Mutating a nanobody against a CopC domain-containing protein

The target was a CopC domain-containing protein from Telmatospirillum.

Target sequence: MSIPRLPGFWLAIATAVLCLSWSSRAAMAKDRLDLRSSDPAAEAVVETSPSEVVLTFSAPVEPAYSFIAVLDGNGRRIDVGHMERDKTRAAVVHVPLFAKAQGPCLVNWRMVGREGQSANGSFSFVVAR

Starting nanobody, numbered sequentially along its chain: QVQLVESGGGVVQAGGSLRLSCAASGSTSNIYAMAWYRQAPGNVRRLVAAILVESGETNYEDSVRGRFTISRDNAENTVSLQMNSLKPEDTAIYYCNVGLDLDIRRGLAASWGQGTQVTVSS

Computed backbone of the complex, before any changes:
């Protein structure tokens, strides 16, 4: 049994205990549904209008009970009113865009997770042109 | 409160053509987009083609671009999908649906219709 003689051994044990405590609290609550990332990223400036917006959530989602709208700088909807679940990643949705965007774009979302949790939010990105 | 009725499916040989039609009725005043989707066995339903009501702008999934054409009838809330150069991998149930211009709190899509089967034999 090799026990490190450095203080790092005890720090590692304390860190593991804190991580376990954090994980246990998260496990006792339903998995929170948060937007983890997007493409375009929030506040991004992109050179050309994207063909889709991709949203990645912290938990699996149910598109059938969820809503996303993408608005261009003139307040027009540029999405098609539906989202597509990623083929292999249950927490990822693809939102196809139809019209070319110009200037600031707003993404509004309300998402329902598979465990029945819900969340909403918004973010923006800019198409520079 | 939008009813969708798909038609025009059938069995066709590879290289053949079909034209699908979809009629939307009921509370149609908030439709801003009309679209075709397909669902192959064991897969999720995917967007194939869509058309924006106001601008007439269209978009297509890459695998059908140049082979499929979506069009909208000005006189009615109908949308058609002309499918040319059909391949066995186009075999699926085809559904139409609409995008509704509703606020985020009401964020409801129209209910799906029964769809229409397209089978492409090799």
């Amino acid at each position: 049994m090799s026990i490190p003689r450095l203080p790092g051994f005890w720090l590692a044990i304390a860190t593991a205990v804190l991580c376990l405590s954090w994980s246990s609290r998260a496990a006792m609550a339903k998995d929170r549904l948060d937007l983890r990332s997007s493409d375009p990223a929030a506040e991004a400036v992109v050179e050309t209008s994207p063909s889709e917006v991709v949203l990645t959530f912290s938990a699996p989602v149910e598109p059938a009970y969820s809503f996303i709208a993408v608005l261009d700088g003139n307040g027009r909807r540029i999405d098609v009113g539906h989202m597509e679940r990623d083929k292999t990643r249950a927490a990822v949705v693809h939102v196809p865009l139809f019209a070319k965007a110009q200037g600031p774009c707003l993404v509004n979302w309300r998402m329902v997770g598979r465990e029945g949790q819900s969340a909403n939010g918004s973010f923006s990105f800019v198409v520079a042109r | 409160q939008v009813q969708l009725v798909e038609s025009g499916g059938g069995v066709v040989q590879a290289g053949g053509s079909l034209r699908l039609s979809c009629a939307a009725s009921g509370s149609t005043s908030n439709i801003y987009a009309m679209a075709w989707y397909r669902q192959a066995p064991g897969n999720v339903r995917r967007l194939v083609a869509a058309i924006l009501v106001e601008s007439g702008e269209t978009n297509y999934e890459d695998s059908v671009r140049g082979r499929f054409t979506i069009s909208r009838d000005n006189a009615e809330n109908t949308v058609s999908l002309q499918m040319n150069s059909l391949k066995p991998e186009d075999t699926a149930i085809y559904y139409c649906n609409v995008g509704l211009d509703l606020d985020i709190r009401r964020g409801l899509a129209a209910s799906w219709g029964q769809g229409t089967q397209v089978t492409v034999s090799s």

All structures and outcomes described here were computed predictions, unverified by measurement.

The first candidate made Asn59Met, Asn97Gln and Leu108Val in the starting nanobody, the initial template. Binder Asn59 had rested against target Phe98 and Asn97 against target His82, while Leu108 grazed target Phe67. With these mutations, engagement was predicted to be greatly impaired. No reliable binding arrangement emerged. Longer side chains at 59 and 97 may have crowded the interface, but no mutation could be singled out.

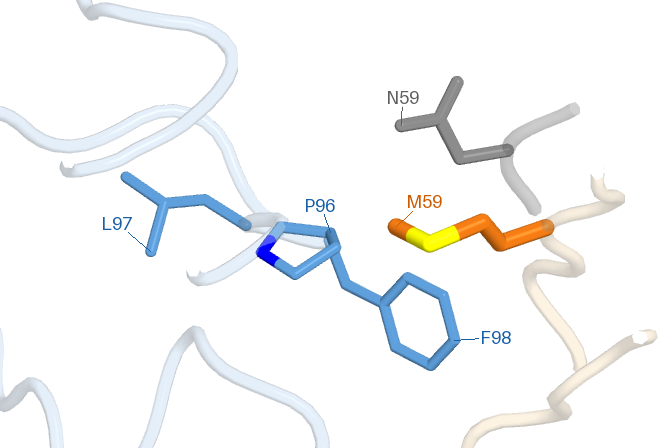
Asn59Met near target Pro96, Leu97 and Phe98, with the old side chain gray, the new one orange and target residues blue. In every panel, a dashed line is a polar contact in that particular model; the discussion ignores those that don't recur across predictions.

The second candidate carried Leu52Glu, Ser55Asp and Gly99Ala. Binder Leu52 had lain against target Phe98, Ser55 had brushed target Arg76, and Gly99 had skimmed target Val80 and Gly81. Relative to the template, the set strongly favored predicted complex formation, and it became the new template. Glu52 kept the Phe98 contact and formed a salt bridge with target Lys100, while Asp55 bridged to both Arg76 and Lys100. Ala99 touched as lightly as glycine had. The binder also shifted, gaining contacts such as its Ala33 with target Phe98 and losing others, including its Trp112 with target His82. Placing acidic side chains opposite a basic patch probably explained the gain.

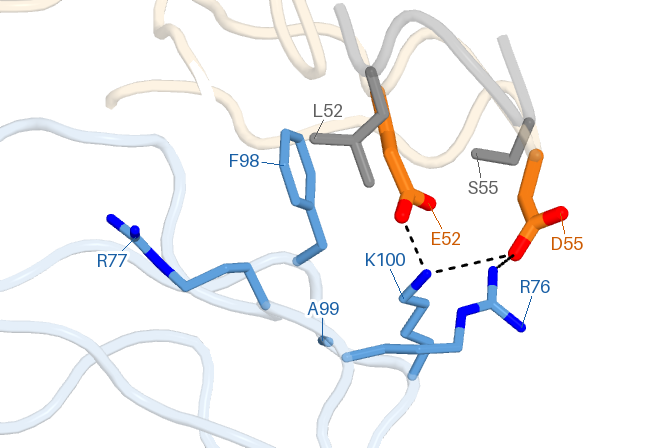
Leu52Glu and Ser55Asp near target Arg76, Phe98 and Lys100.

The third candidate combined Tyr32Phe, Ile51Leu and Ile104Lys. Binder Tyr32 had leaned on target Arg77 and hydrogen-bonded to Arg77, Asp79 and the backbone of Asp79 and Gly81. Ile51 had grazed target Phe98, and Ile104 had pressed against target Phe67 and Arg110. So altered, the nanobody was expected to bind far worse. It could not be placed with confidence. Phenylalanine lacks tyrosine's hydroxyl, so lost hydrogen bonds were one plausible cause.

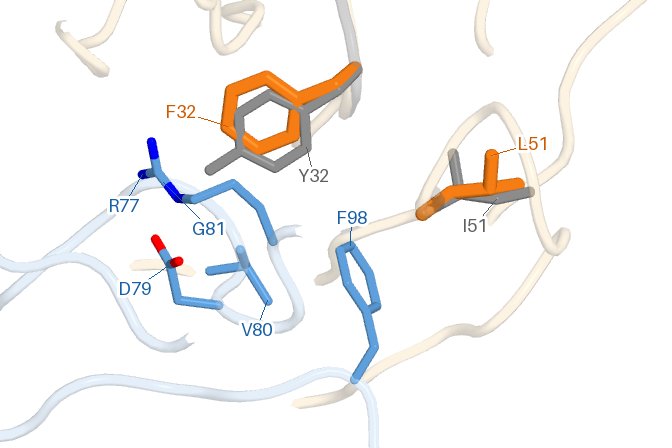
Tyr32Phe and Ile51Leu, laid onto the template's pose, near target Arg77, Asp79 and Phe98.

The fourth candidate paired Ile51Leu with Arg106Tyr. Binder Ile51 had only just reached target Phe98, and Arg106 had no lasting partner. The pair made a poorer predicted binder than the template. Leu51 kept its faint contact, Tyr106 brushed target Phe67, and binder Leu47 lost its packing against target His82. That loss may have mattered, although the contacts offered no clear explanation.

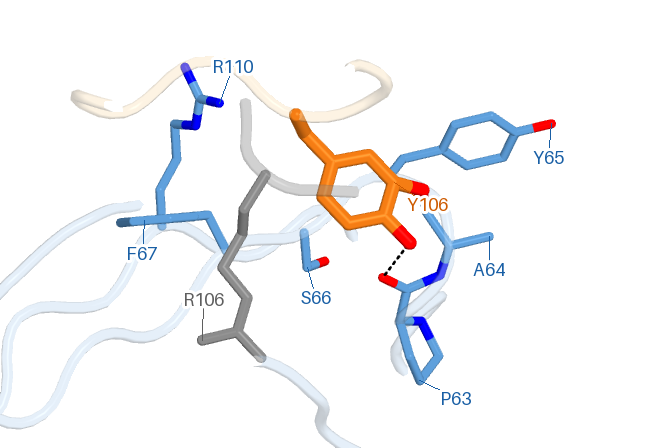
Arg106Tyr near target Tyr65, Phe67 and Arg110, with the template laid onto the new pose.

The fifth candidate introduced Asp55Ser and Ile104Lys. Binder Asp55 had formed salt bridges with target Arg76 and Lys100, and Ile104 had lain against target Phe67 and Arg110. These mutations seemed to hurt modelled binding. Ser55 merely grazed Lys100, and Lys104 settled against target Leu71 instead. Losing the salt bridges was a likely cost. Since Ile51Leu and Ile104Lys had now each appeared in a defined complex, suspicion for the third candidate fell more on Tyr32Phe.

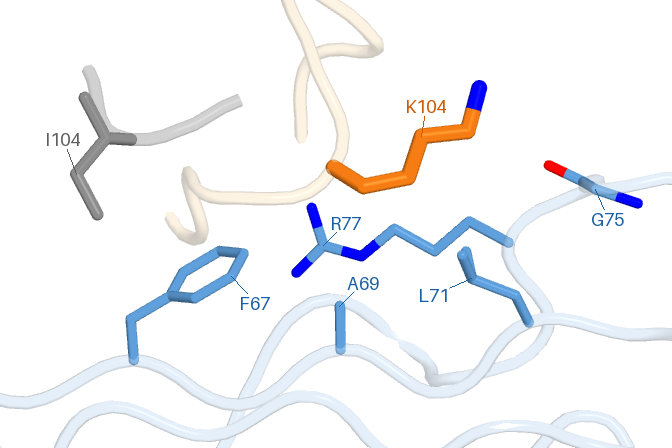
Ile104Lys near target Phe67, Leu71 and Arg77, with the template laid onto the new pose.

The sixth candidate made Leu100Ser and Asp103Ala in CDR3, the third binding loop. Binder Leu100 had no consistent target contact, and Asp103 had skimmed target Phe67. The mutations rendered the binder stickier in the prediction, and both joined the template. Neither new residue held a target contact, so the interface did not explain the gain. Removing a possibly exposed leucine may have suited the loop.

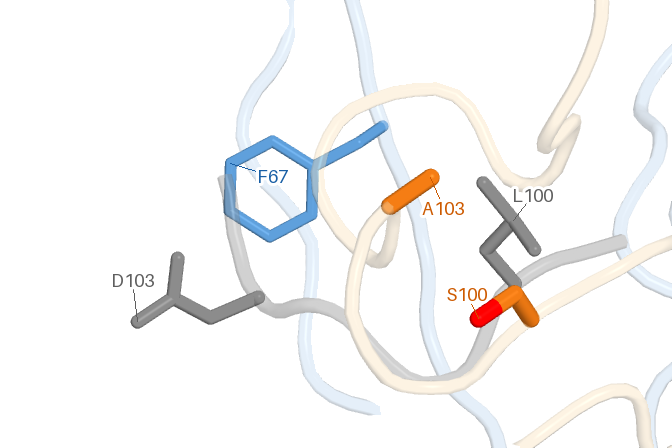
Leu100Ser and Asp103Ala with target Phe67.

The seventh candidate carried Asn59His and Arg105Tyr. In the updated template, binder Asn59 had hydrogen-bonded to the backbone of target Ser51 and Leu97 and touched target Val80. Arg105 had sat near the like charge of target Arg110. On taking these mutations, the binder was predicted to engage much more weakly. His59 bonded instead to the backbone of target Phe98 and lay against Phe98 and Ala99, while Tyr105 found no partner. The binder shifted, and despite new framework contacts, its Arg46 lost a salt bridge to target Glu84 and a hydrogen bond to the backbone of target Arg85. This rearrangement probably outweighed any relief of repulsion.

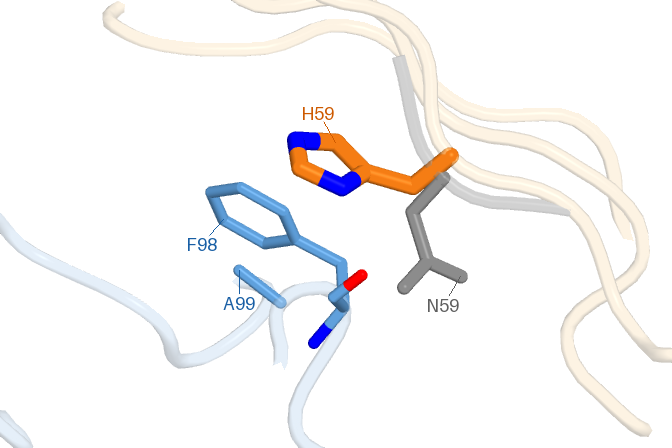
Asn59His near target Phe98 and Ala99, with the template laid onto the new pose.

The eighth candidate combined Ala33Tyr and Arg106Thr. Binder Ala33 had sat against target Phe98, while Arg106 by now touched target Tyr65 and hydrogen-bonded to the backbone of target Ala64. Relative to the template, the pair strongly disfavored computed complex formation. No convincing complex appeared. A tyrosine ring may not have fitted where a methyl group had been, though losing the arginine could also have contributed.

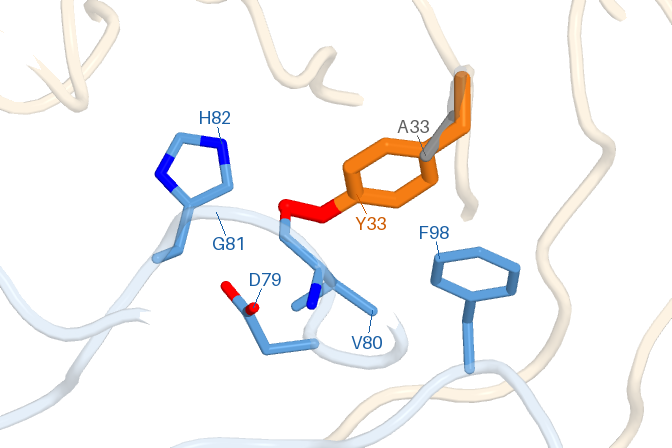
Ala33Tyr near target Val80, His82 and Phe98.

The ninth candidate introduced Tyr32Ile, Ile104Ala and Arg106Lys. Binder Tyr32 had bonded to target Arg77 and the nearby backbone, Ile104 had brushed target Phe67 and Arg77, and Arg106 had contacted target Ala64 and Tyr65. With these made, the nanobody was expected to bind far worse. Its position became uncertain. Isoleucine offers neither a ring nor a hydroxyl, which plausibly undid the anchoring at position 32.

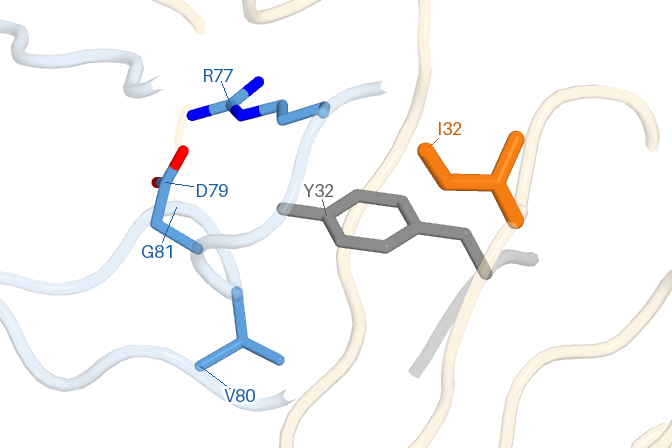
Tyr32Ile near target Arg77, Asp79, Val80 and Gly81.

The tenth candidate made Glu54Ile, Asp55Ser and Ala99Val. Binder Glu54 had formed a salt bridge with target Arg76, and Asp55 with target Arg76 and Lys100, while Ala99 skimmed target Val80 and Gly81. The set made a much poorer predicted binder. No dependable pose was found. Stripping two acids from opposite the basic patch was a likely reason, and the bulkier valine may have added crowding.

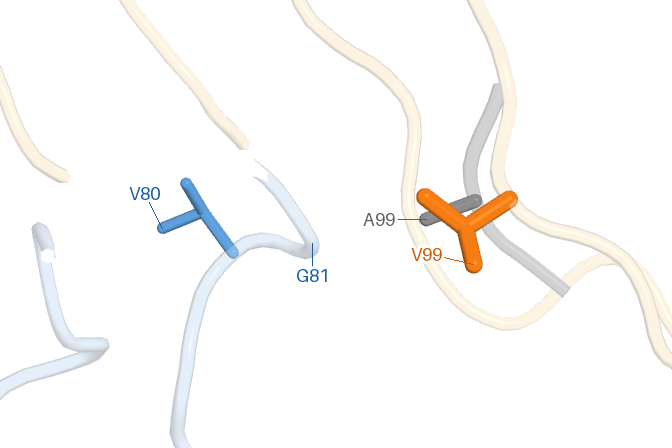
Ala99Val, laid onto the template's pose, near target Val80 and Gly81.

The eleventh candidate paired Tyr32Asn with Ala33Gly in CDR1. Binder Tyr32 had held target Arg77 and the backbone of Asp79 and Gly81, and Ala33 had met target Phe98. The pair seemed to hurt modelled binding severely. The nanobody had no clear placement. Asparagine can form hydrogen bonds but probably lacked tyrosine's reach, while glycine removed a packing methyl group.

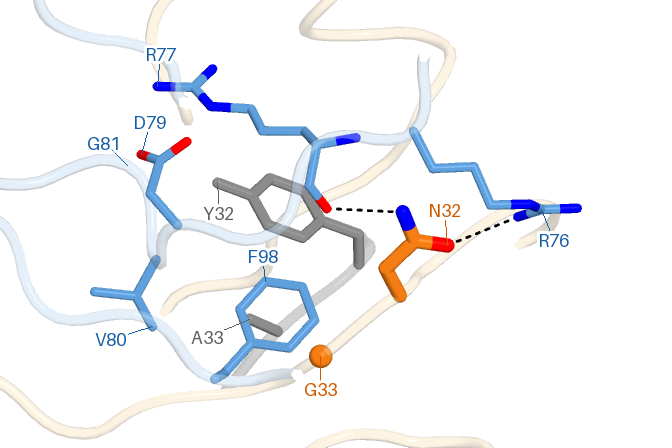
Tyr32Asn and Ala33Gly near target Arg77, Asp79, Gly81 and Phe98.

The twelfth candidate carried Tyr32Asp and Arg105Ser. Binder Tyr32 had made those same contacts, and Arg105 had been close to target Arg110. The mutations left the binder far less sticky in the prediction. Again, no trustworthy complex emerged. Although aspartate might have attracted target Arg77, charge apparently could not replace tyrosine's length and flat packing surface.

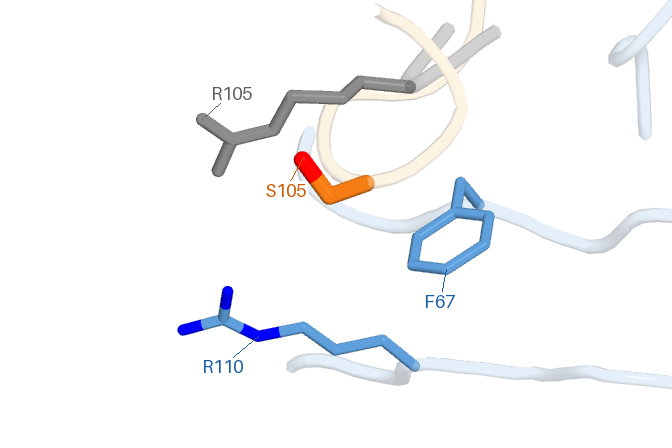
Arg105Ser near target Phe67 and Arg110.

The thirteenth candidate combined Ala33Ile and Leu108Tyr. Binder Ala33 had rested on target Phe98, and Leu108 had lightly touched target Gly81. With both in place, engagement was predicted to be greatly impaired. The binding geometry was unresolved. As with tyrosine, isoleucine may have been too large for position 33, though Tyr108 could not be cleared of blame.

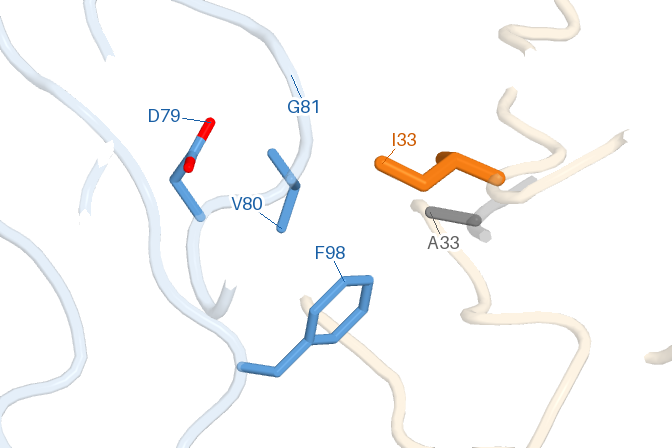
Ala33Ile near target Val80, Gly81 and Phe98.

The fourteenth candidate introduced Ala33Ser and Leu102Asp. Binder Ala33 had contacted target Phe98, whereas Leu102 had no regular partner. Relative to the template, the pair favored predicted complex formation, and both were carried forward. Ser33 kept the Phe98 contact, nestled against target Val80 and hydrogen-bonded to its backbone. Asp102 made no lasting contact. Serine probably added a hydrogen bond while staying small enough to fit, although its effect was not isolated.

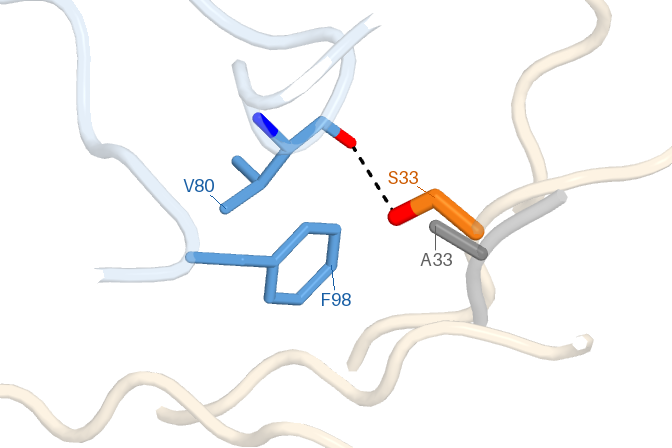
Ala33Ser near target Val80 and Phe98.

The fifteenth candidate made Ala103Asp and Ile104Val. Binder Ala103 had no persistent contact, and Ile104 had lain against target Phe67. So altered, the nanobody was expected to bind about equally well, and the template was kept. Neither new residue touched the target consistently, suggesting that the Phe67 contact contributed little.

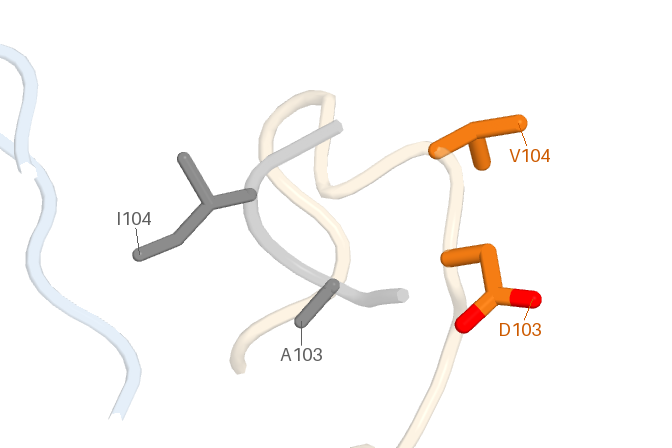
Ile104Val and Ala103Asp, with the template laid onto the new pose and no target residue close enough to draw.

The best design overall was the fourteenth candidate, predicted to bind far better than the starting nanobody through a confidently modelled interface. It carried Ala33Ser, Leu52Glu, Ser55Asp, Gly99Ala, Leu100Ser, Leu102Asp and Asp103Ala.

Final sequence: QVQLVESGGGVVQAGGSLRLSCAASGSTSNIYSMAWYRQAPGNVRRLVAAIEVEDGETNYEDSVRGRFTISRDNAENTVSLQMNSLKPEDTAIYYCNVASDDAIRRGLAASWGQGTQVTVSS

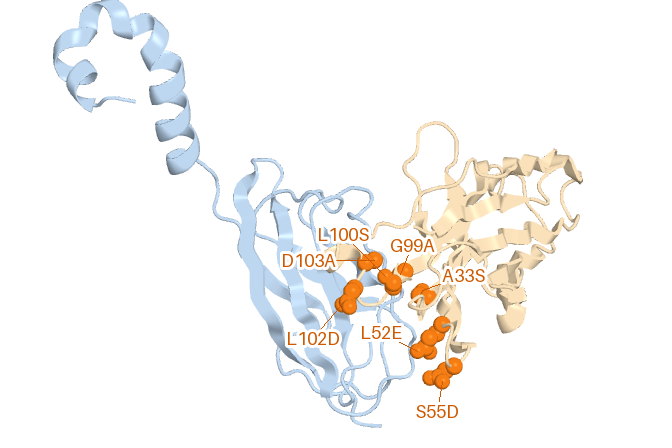
The whole final complex, with the target pale blue, the binder pale orange and side chains that differ from the start as orange spheres.

The predictions favored a binder anchored through CDR1 and CDR2, although mutations always came in groups, so individual roles remained inferences. In CDR1, they favored tyrosine at 32, bonding to target Arg77, Asp79 and Gly81, and a small side chain at 33, preferably serine, against target Val80 and Phe98. In CDR2, they favored acids at 52, 54 and 55 facing the basic patch of target Arg76 and Lys100, with asparagine at 59 bonding to the target backbone. The binder's framework added support, with Tyr37 against target His82, Arg46 paired with target Glu84, and Leu47 against target Pro96.

The predictions disfavored candidates that replaced binder Tyr32, put bulk at 33, enlarged Asn59 or removed the CDR2 acids. CDR3 made little direct contact in the final complex, and small polar residues in place of its leucines at 100 and 102 accompanied better predicted binding.